Side-chain edits in an antibody Fv modelled against a YopX domain protein

The target is a bacterial YopX domain-containing protein, and the sequence may represent one domain of it. Its site is largely acidic, with a helical stretch bearing E74, F75, D76, I77 and... 

Target sequence: MDSNKKEQLKSWMGDKEFLLLNIDEMNEQQINVLYDWGLKMFGLGQYIVADIDDVKLDGRLIILDDGTYWEVDEFDIYTSNMWSFTDKVVVIDDEMYKLDDMEKVSVSQTYF

Starting Fv: VH: EVQLVESGGGLVQPGGSLRLSCAASGFTFDTNKYHWVRQAPGKGLEWVASILVSEGETYYADSVKGRFTISADTSKNTAYLQMNSLRAEDTAVYYCARLNNEDKNMYWGQGTLVTVSS VL: DIQMTQSPSSLSASVGDRVTITCRASQSNSNNFAWYQQKPGKAPKLLIYSASNLASGVPSRFSGSRSGTDFTLTISSLQPEDFATYYCQQSRLFLWTFGQGTKVEIK

A model of the two together, with the target as the first chain:
């Protein structure tokens, strides 16, 4: 139903963007397209796009500019030890991808 | 070819010292990470120590902290385990291990026997 | 820190059997987990790394899997050369922990 989809869109994007895009005035077809796009973005799961702030422990620990800390799998550290400050990455589930050359390492979030 | 060779094992009295060596050859240009693992006769594997040579970081099992020191000499492509204040429970075959990034395999040496006995 | 509970401690099996060995980690949801095979008088040999990746030169009858903190090594059809002791191992920031080992014997 359109009202349920509009409420979900408002929840995903927030009140400001919802109002600026005039989503309340969109027709059913427009709402369906936008909702399906939103499902695809949320269906990718919990992803992070960030720049590398630091690479520590010879590639075993990556610190992102959003303040998150990521332990790299021991068998992948020879990949991540070549990664550096300002490299742009995407974290999806337990994988971190360096966007400029498509290298990837297995990761888990860690806390200090 | 990729190879690790341990040496320096032998018979030593309790309270004595011994220095083990792990000579590496054939590994690619990487960050030189060495691990020491020991196995007492008839027992399982027990991790002892690790070194991150490029950063100088060292890690030890609680059972050996303060008595053992891991080190490396990159010019000789060799890791060392200095064992002080040895105890009977340190009796084991000592293996070194190092990841070869080129084939994603963990290489192990043949082991060197350390016997601590009065 | 991390405790690894490996089971069973030993098992007897025939050639062709499906064999399953399990490790439970007390903490951590990391895939930084390996399986090793060791024959008497020999160094350990890596079988599985990163929980499920087959190491170079290891036959495809070996597989690894994870469910939460439970890690499983499976040998789909046991061969004569597979009679050995198997160890699970976890690495966390270069701190290694081994399981107690599982001896697989011919029936």
């Amino acid at each position: 139903m359109d009202s349920n989809k509009k409420e979900q869109l408002k929840s995903w994007m927030g009140d400001k963007e919802f109002l600026l895009l005039n989503i309340d005035e969109m027709n059913e077809q427009q709402i369906n397209v936008l909702y399906d796009w939103g499902l695809k973005m949320f269906g990718l799961g919990q992803y992070i796009v960030a720049d590398i702030d630091d690479v520590k422990l010879d590639g075993r620990l990556i610190i992102l500019d959003d303040g998150t800390y990521w332990e790299v799998d021991e068998f992948d550290i020879y990949t991540s030890n070549m990664w550096s400050f300002t490299d742009k990455v995407v974290v999806i589930d337990d994988e971190m991808y360096k966007l400029d050359d498509m290298e990837k390492v297995s990761v888990s979030q860690t806390y200090f | 070819e990729v190879q690790l060779v341990e040496s320096g094992g032998g018979l030593v009295q309790p309270g004595g010292s011994l220095r083990l060596s792990c000579a590496a050859s054939g590994f690619t240009f990487d960050t030189n990470k060495y691990h020491w693992v020991r196995q007492a006769p008839g027992k399982g594997l027990e991790w002892v120590a690790s070194i991150l040579v490029s950063e100088g970081e060292t890690y030890y099992a609680d059972s050996v902290k303060g008595r053992f020191t891991i080190s490396a000499d990159t010019s000789k492509n060799t890791a060392y385990l200095q064992m002080n204040s040895l105890r009977a429970e340190d009796t084991a075959v000592y293996y070194c291990a190092r990841l070869n990034n080129e084939d994603k395999n963990m290489y192990w040496g043949q082991g060197t026997l350390v016997t601590v006995s009065s | 820190d991390i405790q690894m509970t490996q089971s069973p401690s030993s098992l007897s099996a025939s050639v062709g059997d499906r064999v399953t060995i399990t490790c439970r980690a007390s903490q951590s949801n990391s895939n930084n987990f390996a399986w090793y095979q060791q024959k008497p008088g020999k160094a350990p040999k890596l079988l599985i790394y990163s929980a499920s990746n087959l190491a170079s030169g290891v036959p495809s009858r070996f597989s690894g899997s994870r469910s939460g903190t439970d890690f499983t090594l499976t040998i789909s059809s046991l061969q004569p050369e597979d009679f050995a002791t198997y160890y699970c191992q976890q690495s966390r920031l270069f701190l290694w922990t081994f399981g107690q080992g599982t001896k697989v014997e011919i029936k």

Residues are numbered sequentially along each chain, not by an antibody scheme. All structures and outcomes here are computed, and none has been checked by experiment.

The first variant, heavy-chain N101H with light-chain N32S, gives a predicted gain over the starting design. Heavy-chain H101 rests on target Y78, as the asparagine did. Light-chain N32 only lay against target D73, whereas the smaller serine hydrogen-bonds to it and to the backbone of target E74. These bonds may help, but the edits are not tested separately. Both are carried forward.

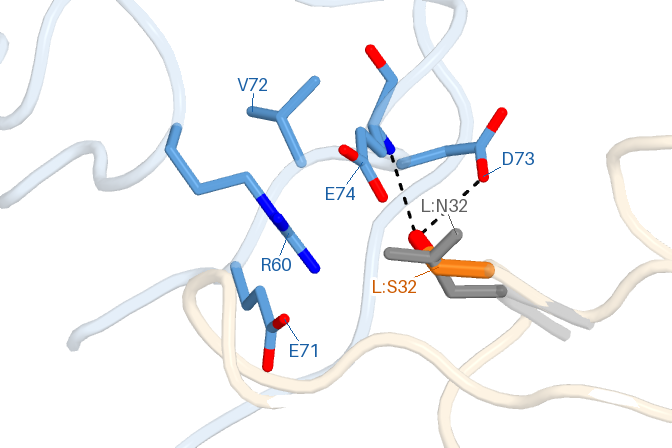
Light-chain N32S near target D73 and E74, with the old side chain in gray, the new one in orange and target residues in blue. In every panel, a dashed line is a polar contact in that particular model; the discussion ignores those that don't recur across predictions.

Adding heavy-chain K33V and light-chain R92H brings a predicted gain, and both are kept. The valine gives up a salt bridge to target D58 and only grazes E74. The histidine replaces a salt bridge to target E71 and a hydrogen bond to T110 with a hydrogen bond to E71. Meanwhile, heavy-chain T31 bonds to target N81 and heavy-chain L52 settles against L57 and D58, so a better fit nearby may offset the lost charge pairs.

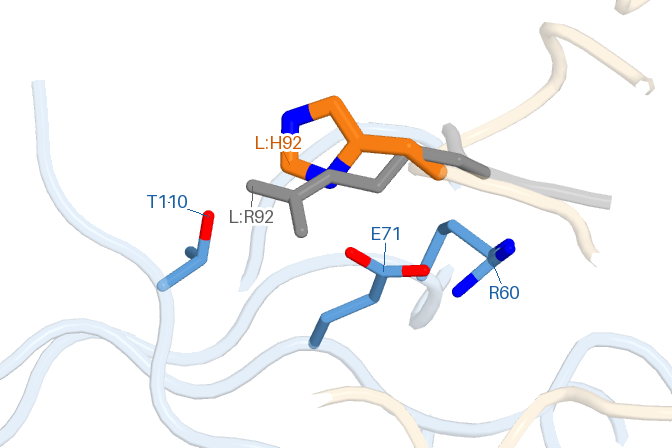
Light-chain R92H with target R60, E71 and T110.

Heavy-chain K104R with light-chain L95R yields a predicted gain and becomes the best design so far. Heavy-chain R104 keeps the lysine's salt bridge to target D76 and adds a hydrogen bond to the backbone of F75, as its broad guanidinium group allows. Light-chain position 95 makes no stable contact with either side chain, though an indirect contribution cannot be excluded.

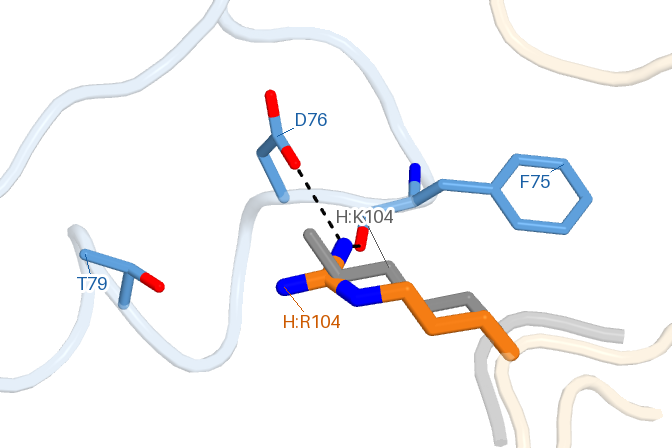
Heavy-chain K104R with target F75, D76 and T79.

Heavy-chain T31Y and L99D produce a large predicted loss and are discarded. The tyrosine extends a marginal contact with target Y78 into packing on I77 and Y78, plus a backbone hydrogen bond. The aspartate still meets target F75, but puts a negative charge where leucine offered a nonpolar surface. Burying that charge on an acidic target is the likelier cause.

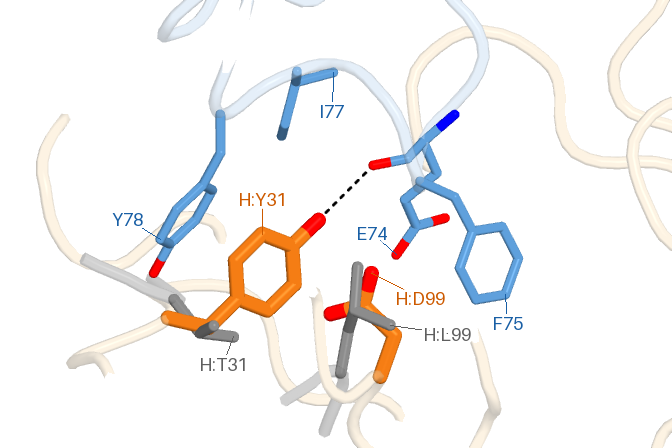
Heavy-chain T31Y and L99D with target E74, F75, I77 and Y78.

A variant with light-chain S30R and F94M shows a large predicted loss. The arginine packs against target S108, which the serine hardly reached. The methionine keeps contact with target R60 and gains a backbone hydrogen bond to E71, but loses the phenylalanine's packing on E74 and I77. A flexible chain may fill this space less well than a flat ring. Neither edit is kept.

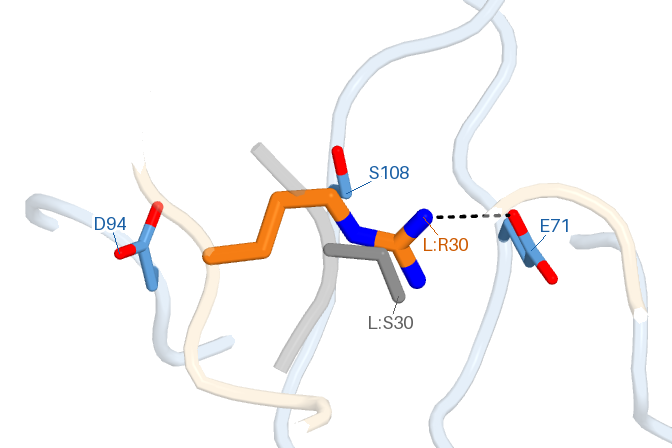
Light-chain S30R with target E71, D94 and S108.

Combining heavy-chain D30G with light-chain N29I leads to a predicted loss, so both are dropped. Glycine removes the side chain that lay on target Y78, and the isoleucine loses the asparagine's faint contact with target S108. Light-chain N31 and S32 also lose contacts with target S106 and D73, respectively, suggesting a shift in their loop.

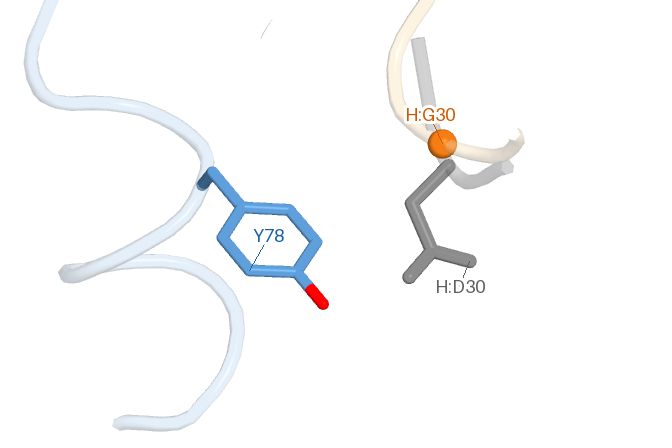
Heavy-chain D30G beside target Y78.

Heavy-chain N32Y with light-chain S91V registers a predicted loss and is set aside. Heavy-chain position 32 has no lasting target contact before or after. Light-chain S91 hydrogen-bonds to target R60 and E74, whereas valine, lacking a hydroxyl, only brushes R60 and E71. Leaving those charged groups without their partner plausibly explains the result.

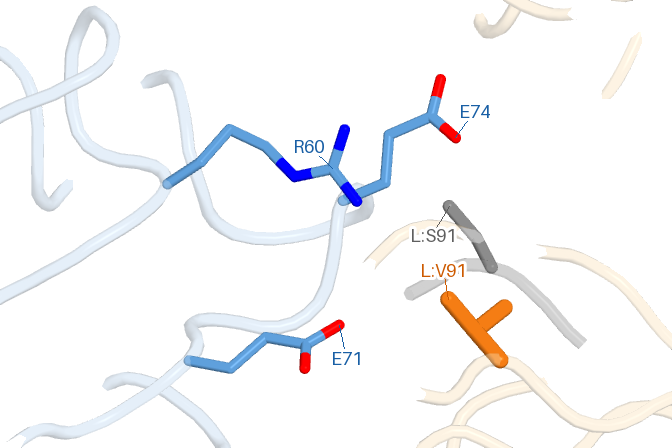
Light-chain S91V with target R60, E71 and E74.

Light-chain N31S and Y49F leave the prediction essentially unchanged and are not adopted. The serine trades hydrogen bonds to target D94 and S106 for packing on S108. The phenylalanine lies on target F75 as the tyrosine did, suggesting that the ring matters more than its hydroxyl.

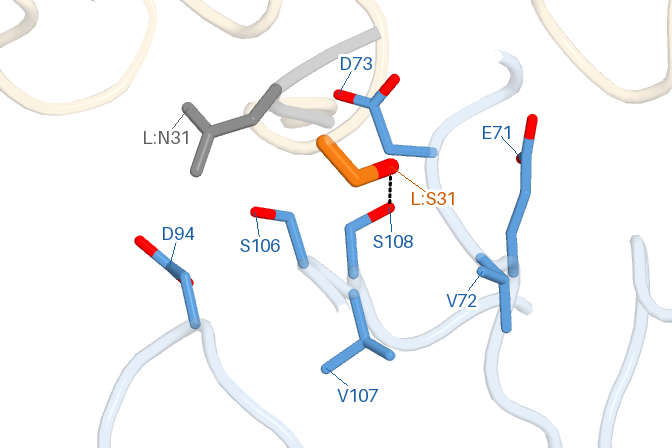
Light-chain N31S with target D94, S106, S108 and neighbouring residues.

When heavy-chain Y59R joins light-chain Y49F and S50A, the result is a predicted loss, and none is retained. Heavy-chain position 59 remains at the fringe of target L57, and light-chain F49 preserves the contact with target F75. The alanine cannot make the serine's hydrogen bond to target D73. Since Y49F was tolerated in the previous variant, this missing bond is the leading suspect, although Y59R may contribute.

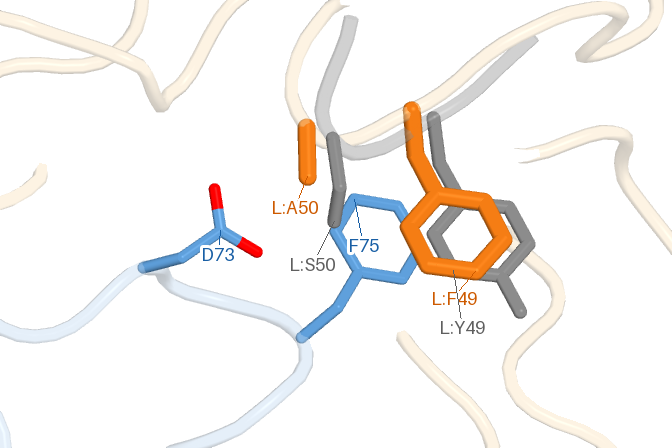
Light-chain Y49F and S50A with target D73 and F75.

Heavy-chain S54K with light-chain S91T and F94Y incurs a large predicted loss and is rejected. The lysine turns a hydrogen bond to target D58 into a salt bridge, and the tyrosine keeps the ring's packing while bonding to the backbone of target L57. The threonine, however, bonds only to target R60, and light-chain S91, S32 and W96 have all lost their hydrogen bonds to target E74. Extra bulk at positions 91 and 94 may disturb this network more than the new bonds can repay.

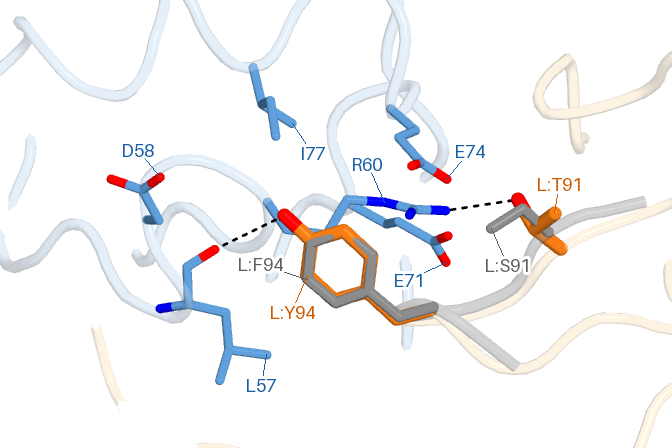
Light-chain F94Y and S91T with target L57, D58, R60, E71, E74 and I77.

Reverting the first pair of edits, through heavy-chain H101N and light-chain S32N, makes no appreciable predicted difference, so the histidine and serine stay. Heavy-chain N101 still rests on target Y78. Light-chain N32 keeps the bond to the target E74 backbone and the packing on D73, while its other hydrogen bond moves from D73 to E71. The earlier gain therefore seems to depend on the surrounding sequence.

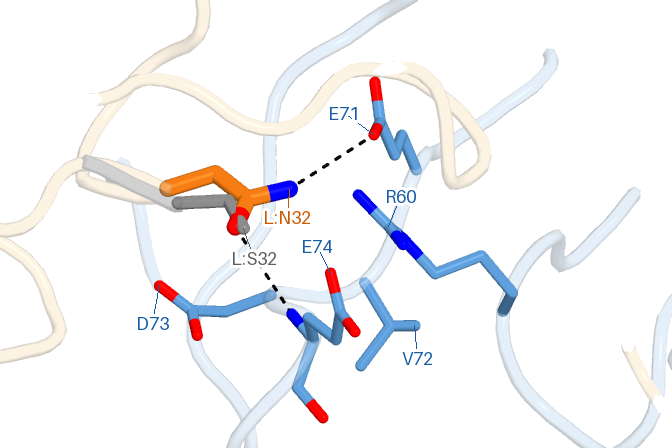
Light-chain S32N with target E71, D73, E74 and neighbouring residues.

Heavy-chain F29P, T31P and E57K deliver a predicted gain and form the best design so far. Heavy-chain P29 stays clear of the target, like the phenylalanine. Heavy-chain P31 nestles against target D58, I77, Y78 and N81, where threonine had only skimmed Y78, and heavy-chain T28 now meets Y78 too. The lysine packs on target L57 and replaces a negative charge near an acidic surface. A stiffer, closer-fitting loop and better charge balance could both contribute.

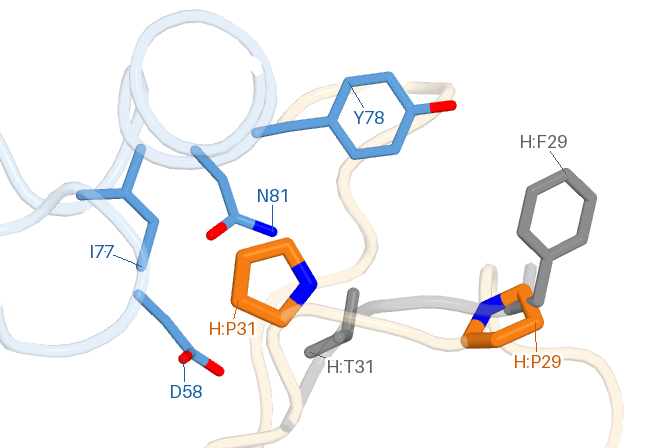
Heavy-chain T31P and F29P with target D58, I77, Y78 and N81.

With light-chain N29I and S30G comes a predicted loss, and neither is kept. Both positions touch the target only lightly, near S108, before and after. Light-chain S32, however, loses its contacts with target D73 and the E74 backbone. The edits may thus act through the shape of the loop.

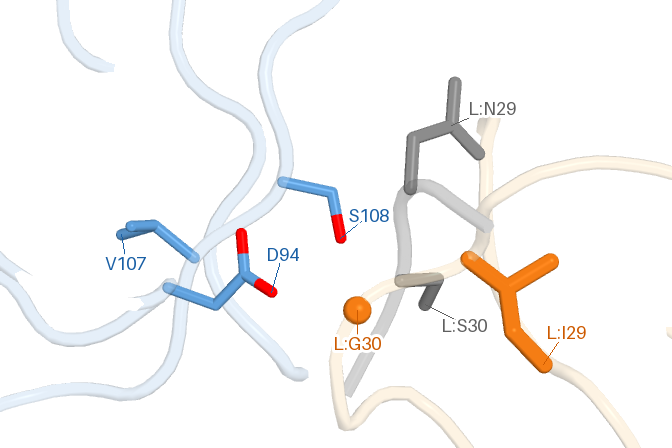
Light-chain S30G and N29I near target D94, V107 and S108, with the old binder laid onto the new pose.

Heavy-chain N100D paired with light-chain N29I causes a large predicted loss and is not carried forward. Neither new residue contacts the target stably, and the old ones did little more, so their own contacts do not explain the result. Added negative charge may be unfavourable, and light-chain S32 again loses packing on target D73. Every variant containing N29I shows a predicted loss, though it is never tested alone.

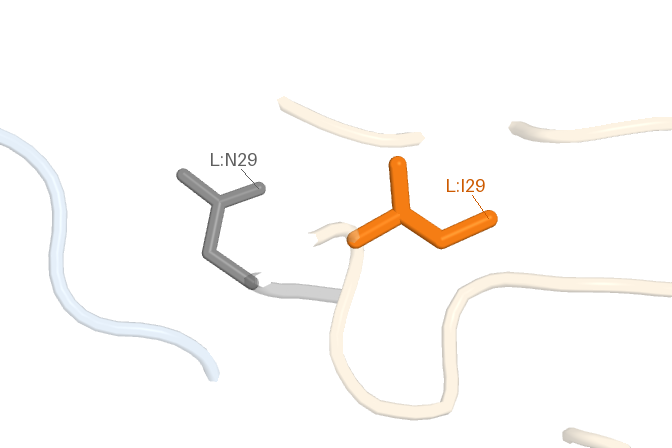
Light-chain N29I, with the old binder laid onto the new pose and no target residue close enough to draw.

For heavy-chain R104Q with light-chain L93R, the outcome is a large predicted loss, and both are discarded. The glutamine bonds to the backbone of target F75 but cannot form the salt bridge to D76. Light-chain R93 keeps the backbone bond to target E71 while giving up leucine's packing on E71 and F112. Either change could be costly, and light-chain S32 also loses its hydrogen bonds to the target.

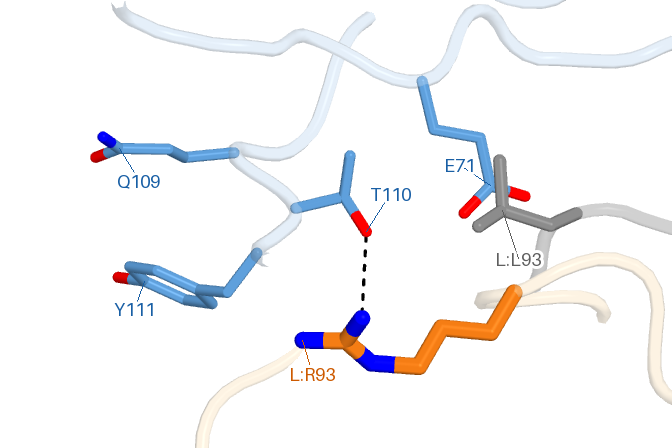
Light-chain L93R near target E71, Q109, T110 and Y111, with the old binder laid onto the new pose.

The best design overall carries heavy-chain F29P, T31P, K33V, E57K, N101H and K104R, and light-chain N32S, R92H and L95R. It shows a large predicted gain over the start, with a confidently modelled interface.

Final Fv: VH: EVQLVESGGGLVQPGGSLRLSCAASGFTPDPNVYHWVRQAPGKGLEWVASILVSEGKTYYADSVKGRFTISADTSKNTAYLQMNSLRAEDTAVYYCARLNHEDRNMYWGQGTLVTVSS VL: DIQMTQSPSSLSASVGDRVTITCRASQSNSNSFAWYQQKPGKAPKLLIYSASNLASGVPSRFSGSRSGTDFTLTISSLQPEDFATYYCQQSHLFRWTFGQGTKVEIK

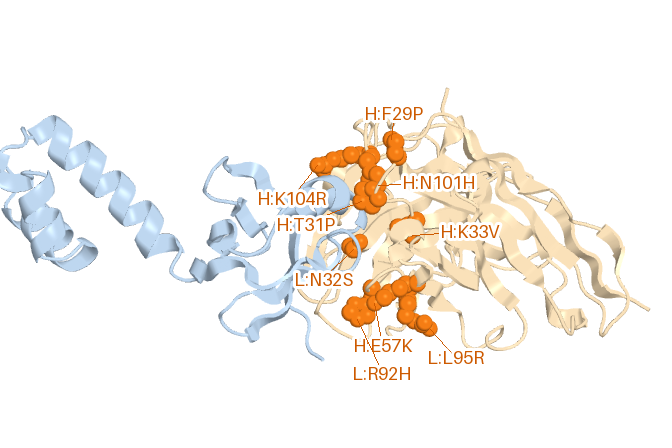
The final complex, with the target in pale blue, the binder in pale orange and side chains that differ from the start as orange spheres.

The predictions favor small polar residues at the charged centre of this site. Light-chain S91 bonds to target R60 and E74, supported at E74 by light-chain W96 and heavy-chain H35. Light-chain S50 bonds to target D73, beside a serine or asparagine at light-chain position 32. Around this centre they favor nonpolar packing: heavy-chain L99 and M106, light-chain L46 and an aromatic light-chain residue 49 on target F75; light-chain F94 against target R60, E74 and I77; and light-chain L93 on target F112. A compact heavy-chain P31 suits the surface around target Y78, and a positive heavy-chain residue 104, preferably arginine, pairs with target D76.

The predictions argue against new acidic residues at heavy-chain positions 99 and 100, larger side chains at light-chain position 91, replacing light-chain F94 or L93, and disturbing the loop around light-chain N29. An added salt bridge is no guarantee of a predicted gain. Because the edits were made in groups, each single-position preference remains an inference.